A lone tryptophan stands out among the many arginines of a site on ribosomal RNA large subunit methyltransferase H, from an Acidobacteriota bacterium. This protein, or possibly one domain of it, is the target of a 93-residue minibinder that meets it mainly through helices 1 and 4. Every structure and every effect on binding described here is computed, not measured.

Target: MRLRILWVGRTKNTSIRALCTDYAGRLGHFLGCEIIETRDLARSRSLHGQALLSAEAEEIERYLPEGCRMIVLDAAGKQMSSPELARYLEDELTRGTRALTFVIGSPEGLDRRIRERARLRLSLGKMTWTHEMCRVLLLEQLYRAMCIIRNIPYHK

Starting binder: GRSPDEEFSLLYMYLYQAMDDQASLDELRALIAADADDPDMAEALRLVDRLEAALAEQRRRGGGDDDAEIVDEIWDIIHELHKSIDRRRDRQQ

A model of the two together, with the target as the first chain:
Amino acid sequence: MRLRILWVGRTKNTSIRALCTDYAGRLGHFLGCEIIETRDLARSRSLHGQALLSAEAEEIERYLPEGCRMIVLDAAGKQMSSPELARYLEDELTRGTRALTFVIGSPEGLDRRIRERARLRLSLGKMTWTHEMCRVLLLEQLYRAMCIIRNIPYHK
Amino acid sequence: GRSPDEEFSLLYMYLYQAMDDQASLDELRALIAADADDPDMAEALRLVDRLEAALAEQRRRGGGDDDAEIVDEIWDIIHELHKSIDRRRDRQQ
Repeated sequence: MRLRILWVGRTKNTSIRALCTDYAGRLGHFLGCEIIETRDLARSRSLHGQALLSAEAEEIERYLPEGCRMIVLDAAGKQMSSPELARYLEDELTRGTRALTFVIGSPEGLDRRIRERARLRLSLGKMTWTHEMCRVLLLEQLYRAMCIIRNIPYHK
Repeated sequence: GRSPDEEFSLLYMYLYQAMDDQASLDELRALIAADADDPDMAEALRLVDRLEAALAEQRRRGGGDDDAEIVDEIWDIIHELHKSIDRRRDRQQ
């Protein structure tokens, strides 16, 4: 199984980019991991509001094969403990899922058509995180989940 | 010795980082060139050259990401590179 981590826009903060690179590299030791960024349409096309969300959804869909198993980050979504996330990933591994795609929207969120395609809406908690912080948090939690699955000391 | 999964993870990482700095573009080119007997990697190598030229043109125009024409060209090349790498990866399983 490959993990595909797709997010809207580039990672501008160099410290966050370094952390994302580190955790993606660690994930790559367990299974294939690809980070996909999309162009920043708010800047390049001067878009905002629903027009921006629609255009971002079109960019996201260029990377989503038909029938792909997709999880979106959503503050109103399901919260999971680290063992629960590990069980979720292990179930996907056991059923032979070829690729599992996680999507993180822009600060304006995700268009409804992307959210409605999701197999799961995952929340990182009730607090508000910046979109770039969500990138590193997701990668760290996926790494932690893989450590639980493979019985590697990391999670207490 | 990297596993195939680790090698393709590096390729994707350098692909998106190549838009940020020349060192990442050089690493991407080196990894692709090492596998250039494969037709998708040979095409990817030509696309890296086009990417480098497009990035140089973007810098000549002032480096902003609000120039839609050159930004769209760069991202179109990124998409084609990503697809070429996907096809190579899928043959290795």

Each mutant alters the running best, initially the starting binder, and its changes are kept only if it is predicted to bind better.

What happens with aspartate in place of both Glu6 and Tyr16, and lysine in place of Arg89? The modelled interaction gets much weaker. The shorter Asp6 loses the hydrogen bond to target His29. Tyr16 lies across the target's Ile35, Ile36 and Glu37, whereas Asp16 covers less and brings a negative charge near Glu37. Lys89 lacks the salt bridge to target Glu34. Any of these could contribute.

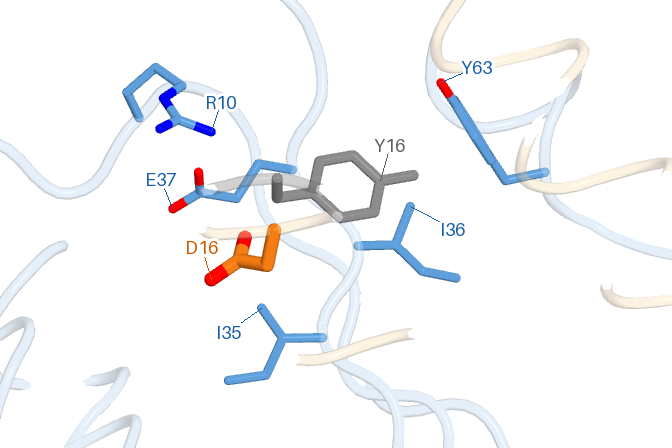
Aspartate in place of Tyr16 near target Arg10, Ile35 and Glu37, with the old side chain gray, the new orange and the target blue. Dashes in these pictures mark polar contacts in a single prediction; the text follows the consensus of the predictions, so the two can differ.

How does the binder fare with threonine in place of Glu6, isoleucine in place of Ser9 and alanine in place of Met13? It is predicted to bind far worse. In helix 1, Thr6 and Ile9 still touch the target, but the hydrogen bonds to its His29 and Cys33 backbone are gone. Ala13 hardly reaches target Thr21, which methionine rests against.

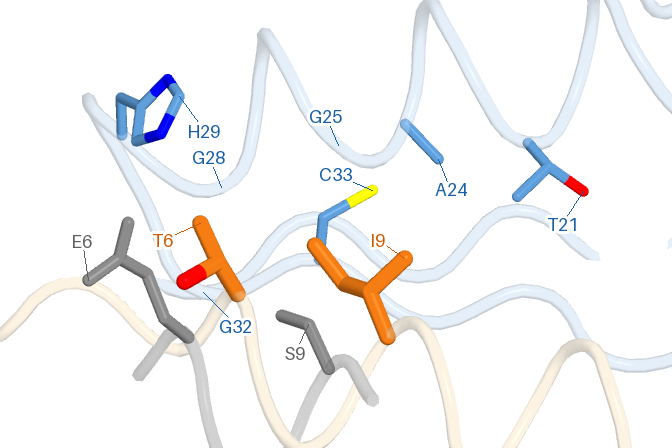
Isoleucine in place of Ser9 and threonine in place of Glu6, by target Gly28, His29 and Cys33.

What about glutamine in place of Glu6 and lysine in place of Asp20? The pair is computed to be strongly unfavorable. Gln6 preserves the bond to target His29, so suspicion falls on Lys20, which trades salt bridges with target Arg10 and Arg17 for a positive charge beside both.

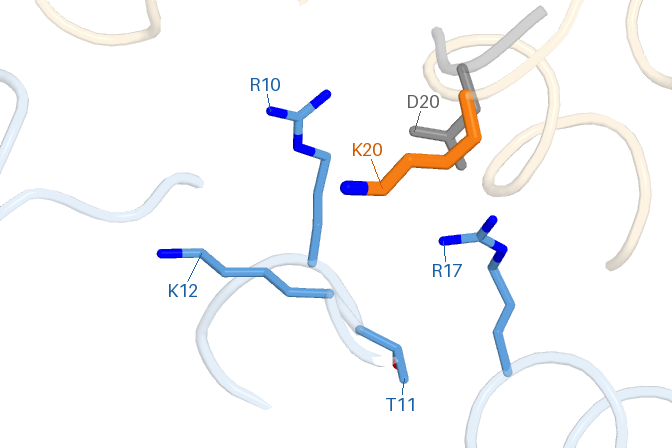
Lysine in place of Asp20, near target Arg10 and Arg17.

Does arginine in place of Ala68, in helix 4, matter? Predicted binding is essentially unchanged. Alanine only grazes target Ser44, while arginine lies against target Arg45, where added contact may be offset by like charge. The starting binder remains the running best.

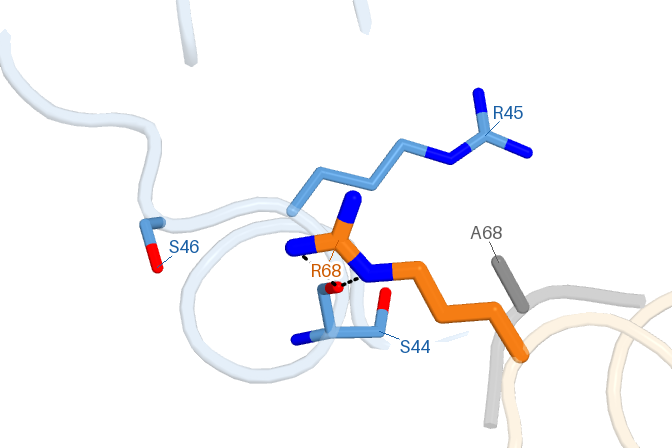
Arginine in place of Ala68, by target Ser44 and Arg45.

What follows from tyrosine in place of Phe8 and threonine in place of Ser9? The modelled interaction gets stronger, making this mutant the running best. Threonine keeps serine's hydrogen bond to the target's Cys33 backbone and, with an extra methyl group, also nestles against Gly28 and Cys33. Neither ring at binder position 8 touches the target consistently, so Thr9 is the likelier contributor, though it is not tested alone.

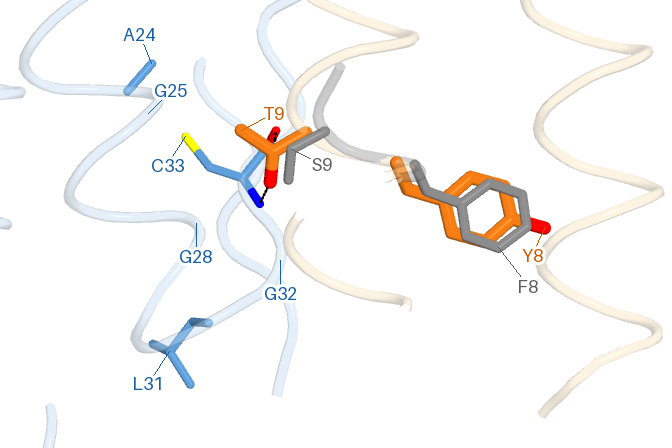
Threonine in place of Ser9 and tyrosine in place of Phe8, near target Gly28 and Cys33.

And leucine in place of Thr9? This mutant is predicted to bind much worse. Leucine touches target Ala24 and Cys33 but has no hydroxyl to bond with the backbone. Binder Asp5 and Tyr16 also lose contacts, suggesting that the bulkier side chain displaces helix 1.

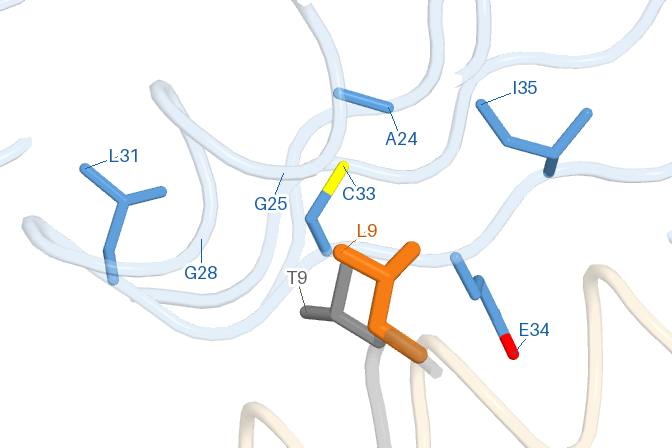
Leucine in place of Thr9, by target Ala24, Gly28 and Cys33.

What does isoleucine in place of Glu6 do? The change is computed to be unfavorable. Isoleucine still leans on target His29 but cannot hydrogen-bond to it, so the polar tip of glutamate appears to matter.

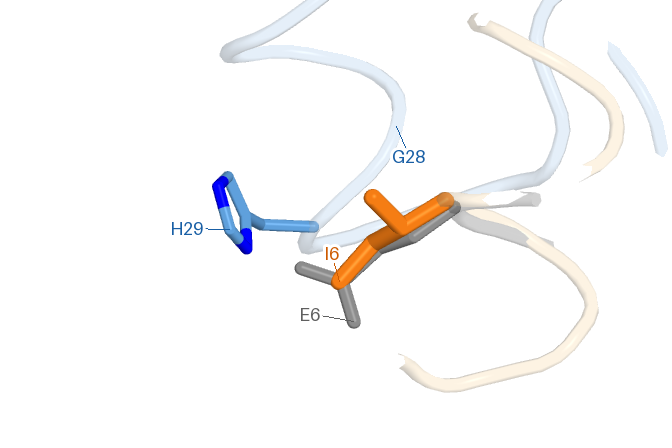
Isoleucine in place of Glu6, beside target Gly28 and His29.

How do isoleucine in place of Thr9, asparagine in place of Asp66 and phenylalanine in place of His82 work together? The modelled interaction weakens sharply. Ile9, like leucine, forfeits the bond to target Cys33. In helix 4, Phe82 stays against target Ile36 and Tyr63 but loses histidine's hydrogen bond to Glu34. The binder's loop residue 66 has little contact to lose.

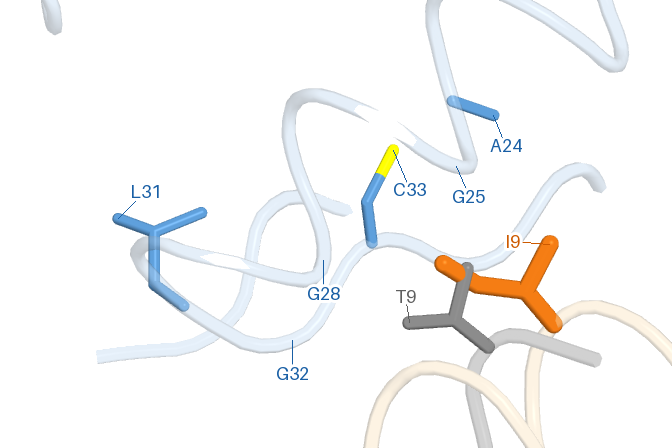
Isoleucine in place of Thr9, near target Ala24 and Cys33.

What is the effect of tyrosine in place of Trp75, in helix 4? The mutant is predicted to bind better and becomes the running best. The smaller ring keeps contact with target Thr38 and Arg39 while releasing Arg10 and Glu37. Meanwhile binder Tyr16 reaches the target's tryptophan, Trp7, and hydrogen-bonds to Thr11. Less bulk in helix 4 may let helix 1 settle more closely.

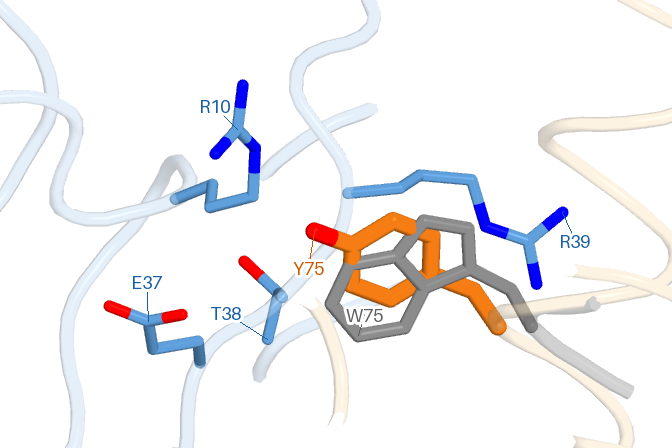
Tyrosine in place of Trp75, by target Arg10, Glu37, Thr38 and Arg39.

What comes of valine in place of Tyr12 and tyrosine in place of Asp66? Together they are computed to be unfavorable. Val12 still meets target Glu34 but offers less surface, and binder Tyr16 leaves target Trp7. Tyr66, like the aspartate, only brushes target Arg43 and Ser44, making position 12 the more probable cause.

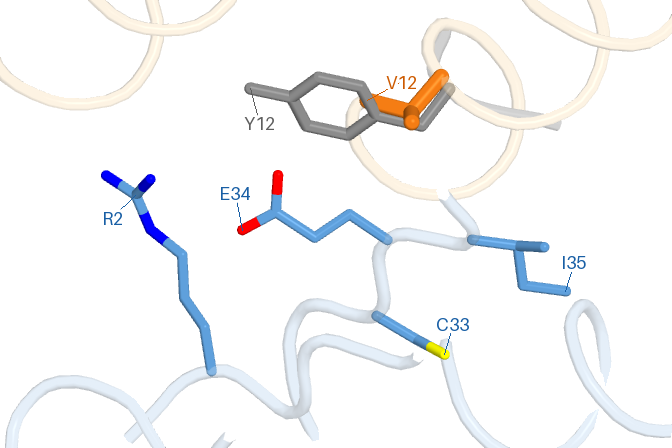
Valine in place of Tyr12, near target Cys33, Glu34 and Ile35.

How about methionine in place of Tyr12? The modelled interaction gets weaker. Methionine also rests on target Glu34, so direct contacts explain little. However, binder Tyr16 loses both Trp7 and Thr11 of the target, hinting that a ring at position 12 helps position helix 1.

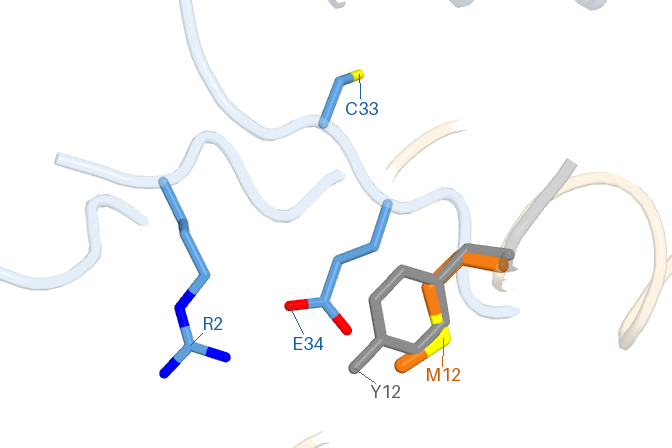
Methionine in place of Tyr12, by target Arg2 and Glu34.

What results from tyrosine in place of Asp65 and glutamate in place of Tyr75? Predicted binding is far worse. In the running best, the binder's loop residue Asp65 forms salt bridges with target Arg10 and Lys12, which a neutral tyrosine can only lie against. Glu75 pairs with Arg10 instead but gives up target Thr38, and binder Tyr16 again loses target Trp7 and Thr11. The new salt bridge apparently cannot compensate.

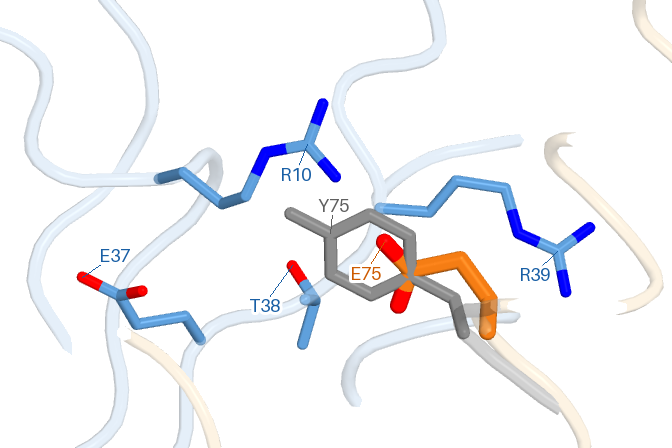
Glutamate in place of Tyr75, near target Arg10, Thr38 and Arg39.

Does glutamate in place of Asp72, in helix 4, make a difference? It is predicted to bind worse. Both acids form salt bridges with target Arg39 and Arg45, so charge is no explanation. The longer side chain may shift the binder, since its Tyr16 lets go of target Trp7 and Thr11.

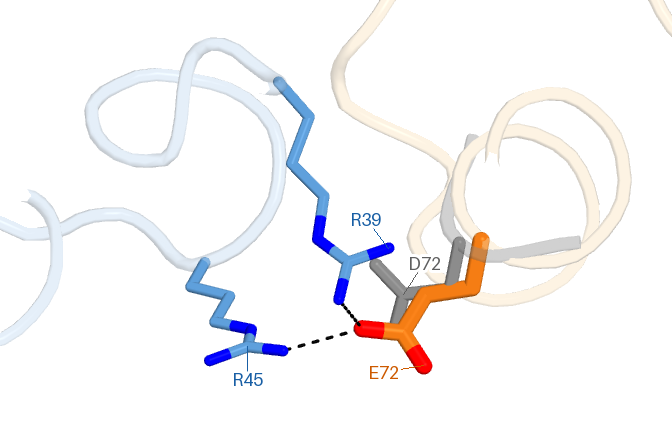
Glutamate in place of Asp72, beside target Arg39 and Arg45.

What happens with glutamine in place of Asp20, tryptophan in place of Asp66 and methionine in place of His82? The combination is computed to be unfavorable. Gln20 touches target Arg10 and Arg17 but has no charge to pair with them. Met82 keeps target Ile36 and Tyr63 while dropping the bond to Glu34, and Trp66 stays peripheral. Either polar loss could be responsible.

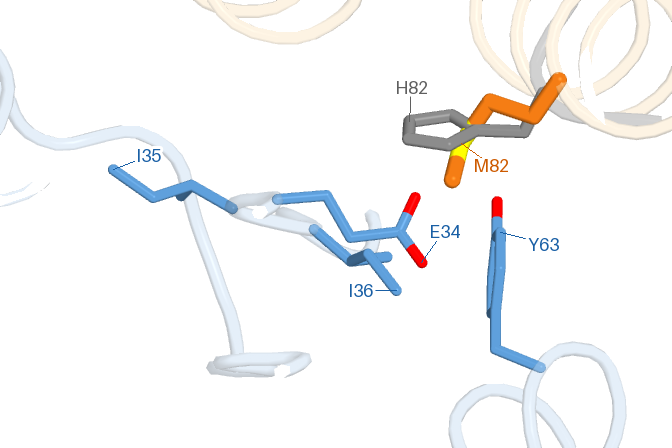
Methionine in place of His82, by target Glu34, Ile36 and Tyr63.

What about asparagine in place of both Met13 and Gln17, with serine in place of Asp86? The modelled interaction gets stronger, and this mutant takes over as the running best. Asn13 gives up methionine's contact with target Ala24 and Gly25 but hydrogen-bonds to the Thr21 backbone. Asn17 retains glutamine's bond to Thr21 and meets target Arg17. Ser86 removes a negative charge near target Glu34, and binder Asp90 gains a salt bridge with target Arg2. The credit cannot be divided among the three.

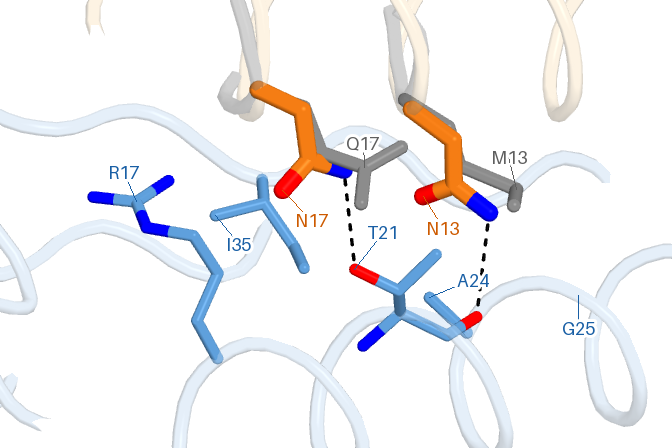
Asparagine in place of Met13 and Gln17, near target Arg17 and Thr21.

How does the binder respond to glutamate in place of both Tyr12 and Ser86, and phenylalanine in place of Tyr16? It is predicted to bind much worse. Both glutamates bring negative charge close to target Glu34. Phe16 has no hydroxyl for target Thr11 and touches just Ile35 and Ile36, whereas tyrosine extends to Trp7, Arg17, Cys20 and Glu37. Repulsion and lost contact plausibly both contribute.

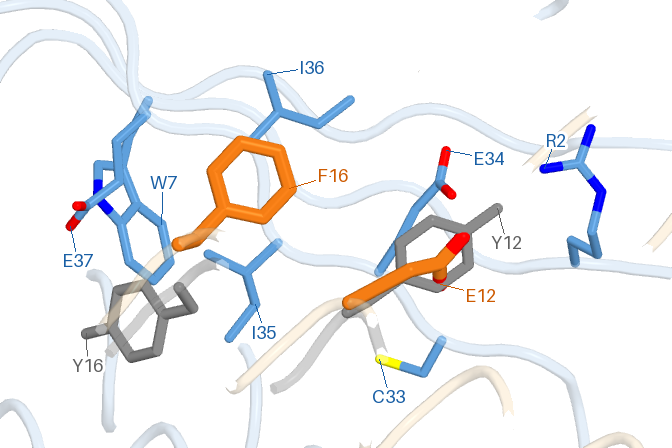
Phenylalanine in place of Tyr16 and glutamate in place of Tyr12, by target Trp7, Glu34 and Ile35.

The best design overall carries Tyr8, Thr9, Asn13, Asn17, Tyr75 and Ser86. Its interface is modelled with confidence, and it is predicted to bind far better than the start.

Final binder: GRSPDEEYTLLYNYLYNAMDDQASLDELRALIAADADDPDMAEALRLVDRLEAALAEQRRRGGGDDDAEIVDEIYDIIHELHKSISRRRDRQQ

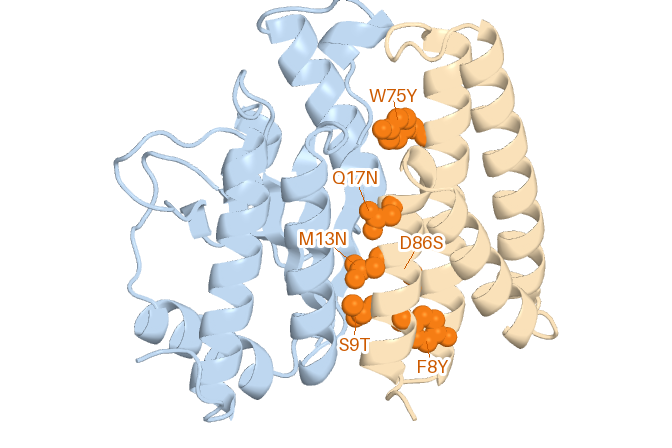
The final complex, with the target pale blue, the binder pale orange and side chains differing from the start as orange spheres.

In helix 1, the predictions favor a hydrogen-bonding residue at 6 for target His29, a small hydroxyl-bearing one at 9 for the Cys33 backbone, and tyrosines at 12 and 16, the latter reaching target Trp7 and Thr11. In helix 4, they favor tyrosine over tryptophan at 75 and aspartate over glutamate at 72, with binder Asp72 and Asp76 pairing with target arginines.

On evidence from combined changes only, they also favor asparagines at binder positions 13 and 17 facing target Thr21, acids at 20 and 65 facing the basic patch around target Arg10, and histidine at 82 with a neutral residue at 86 near target Glu34. They argue against large hydrophobic side chains at 9, positive charge at 20, added acids beside the target's Glu34 and Glu37, and trading a hydrogen bond for nonpolar contact alone.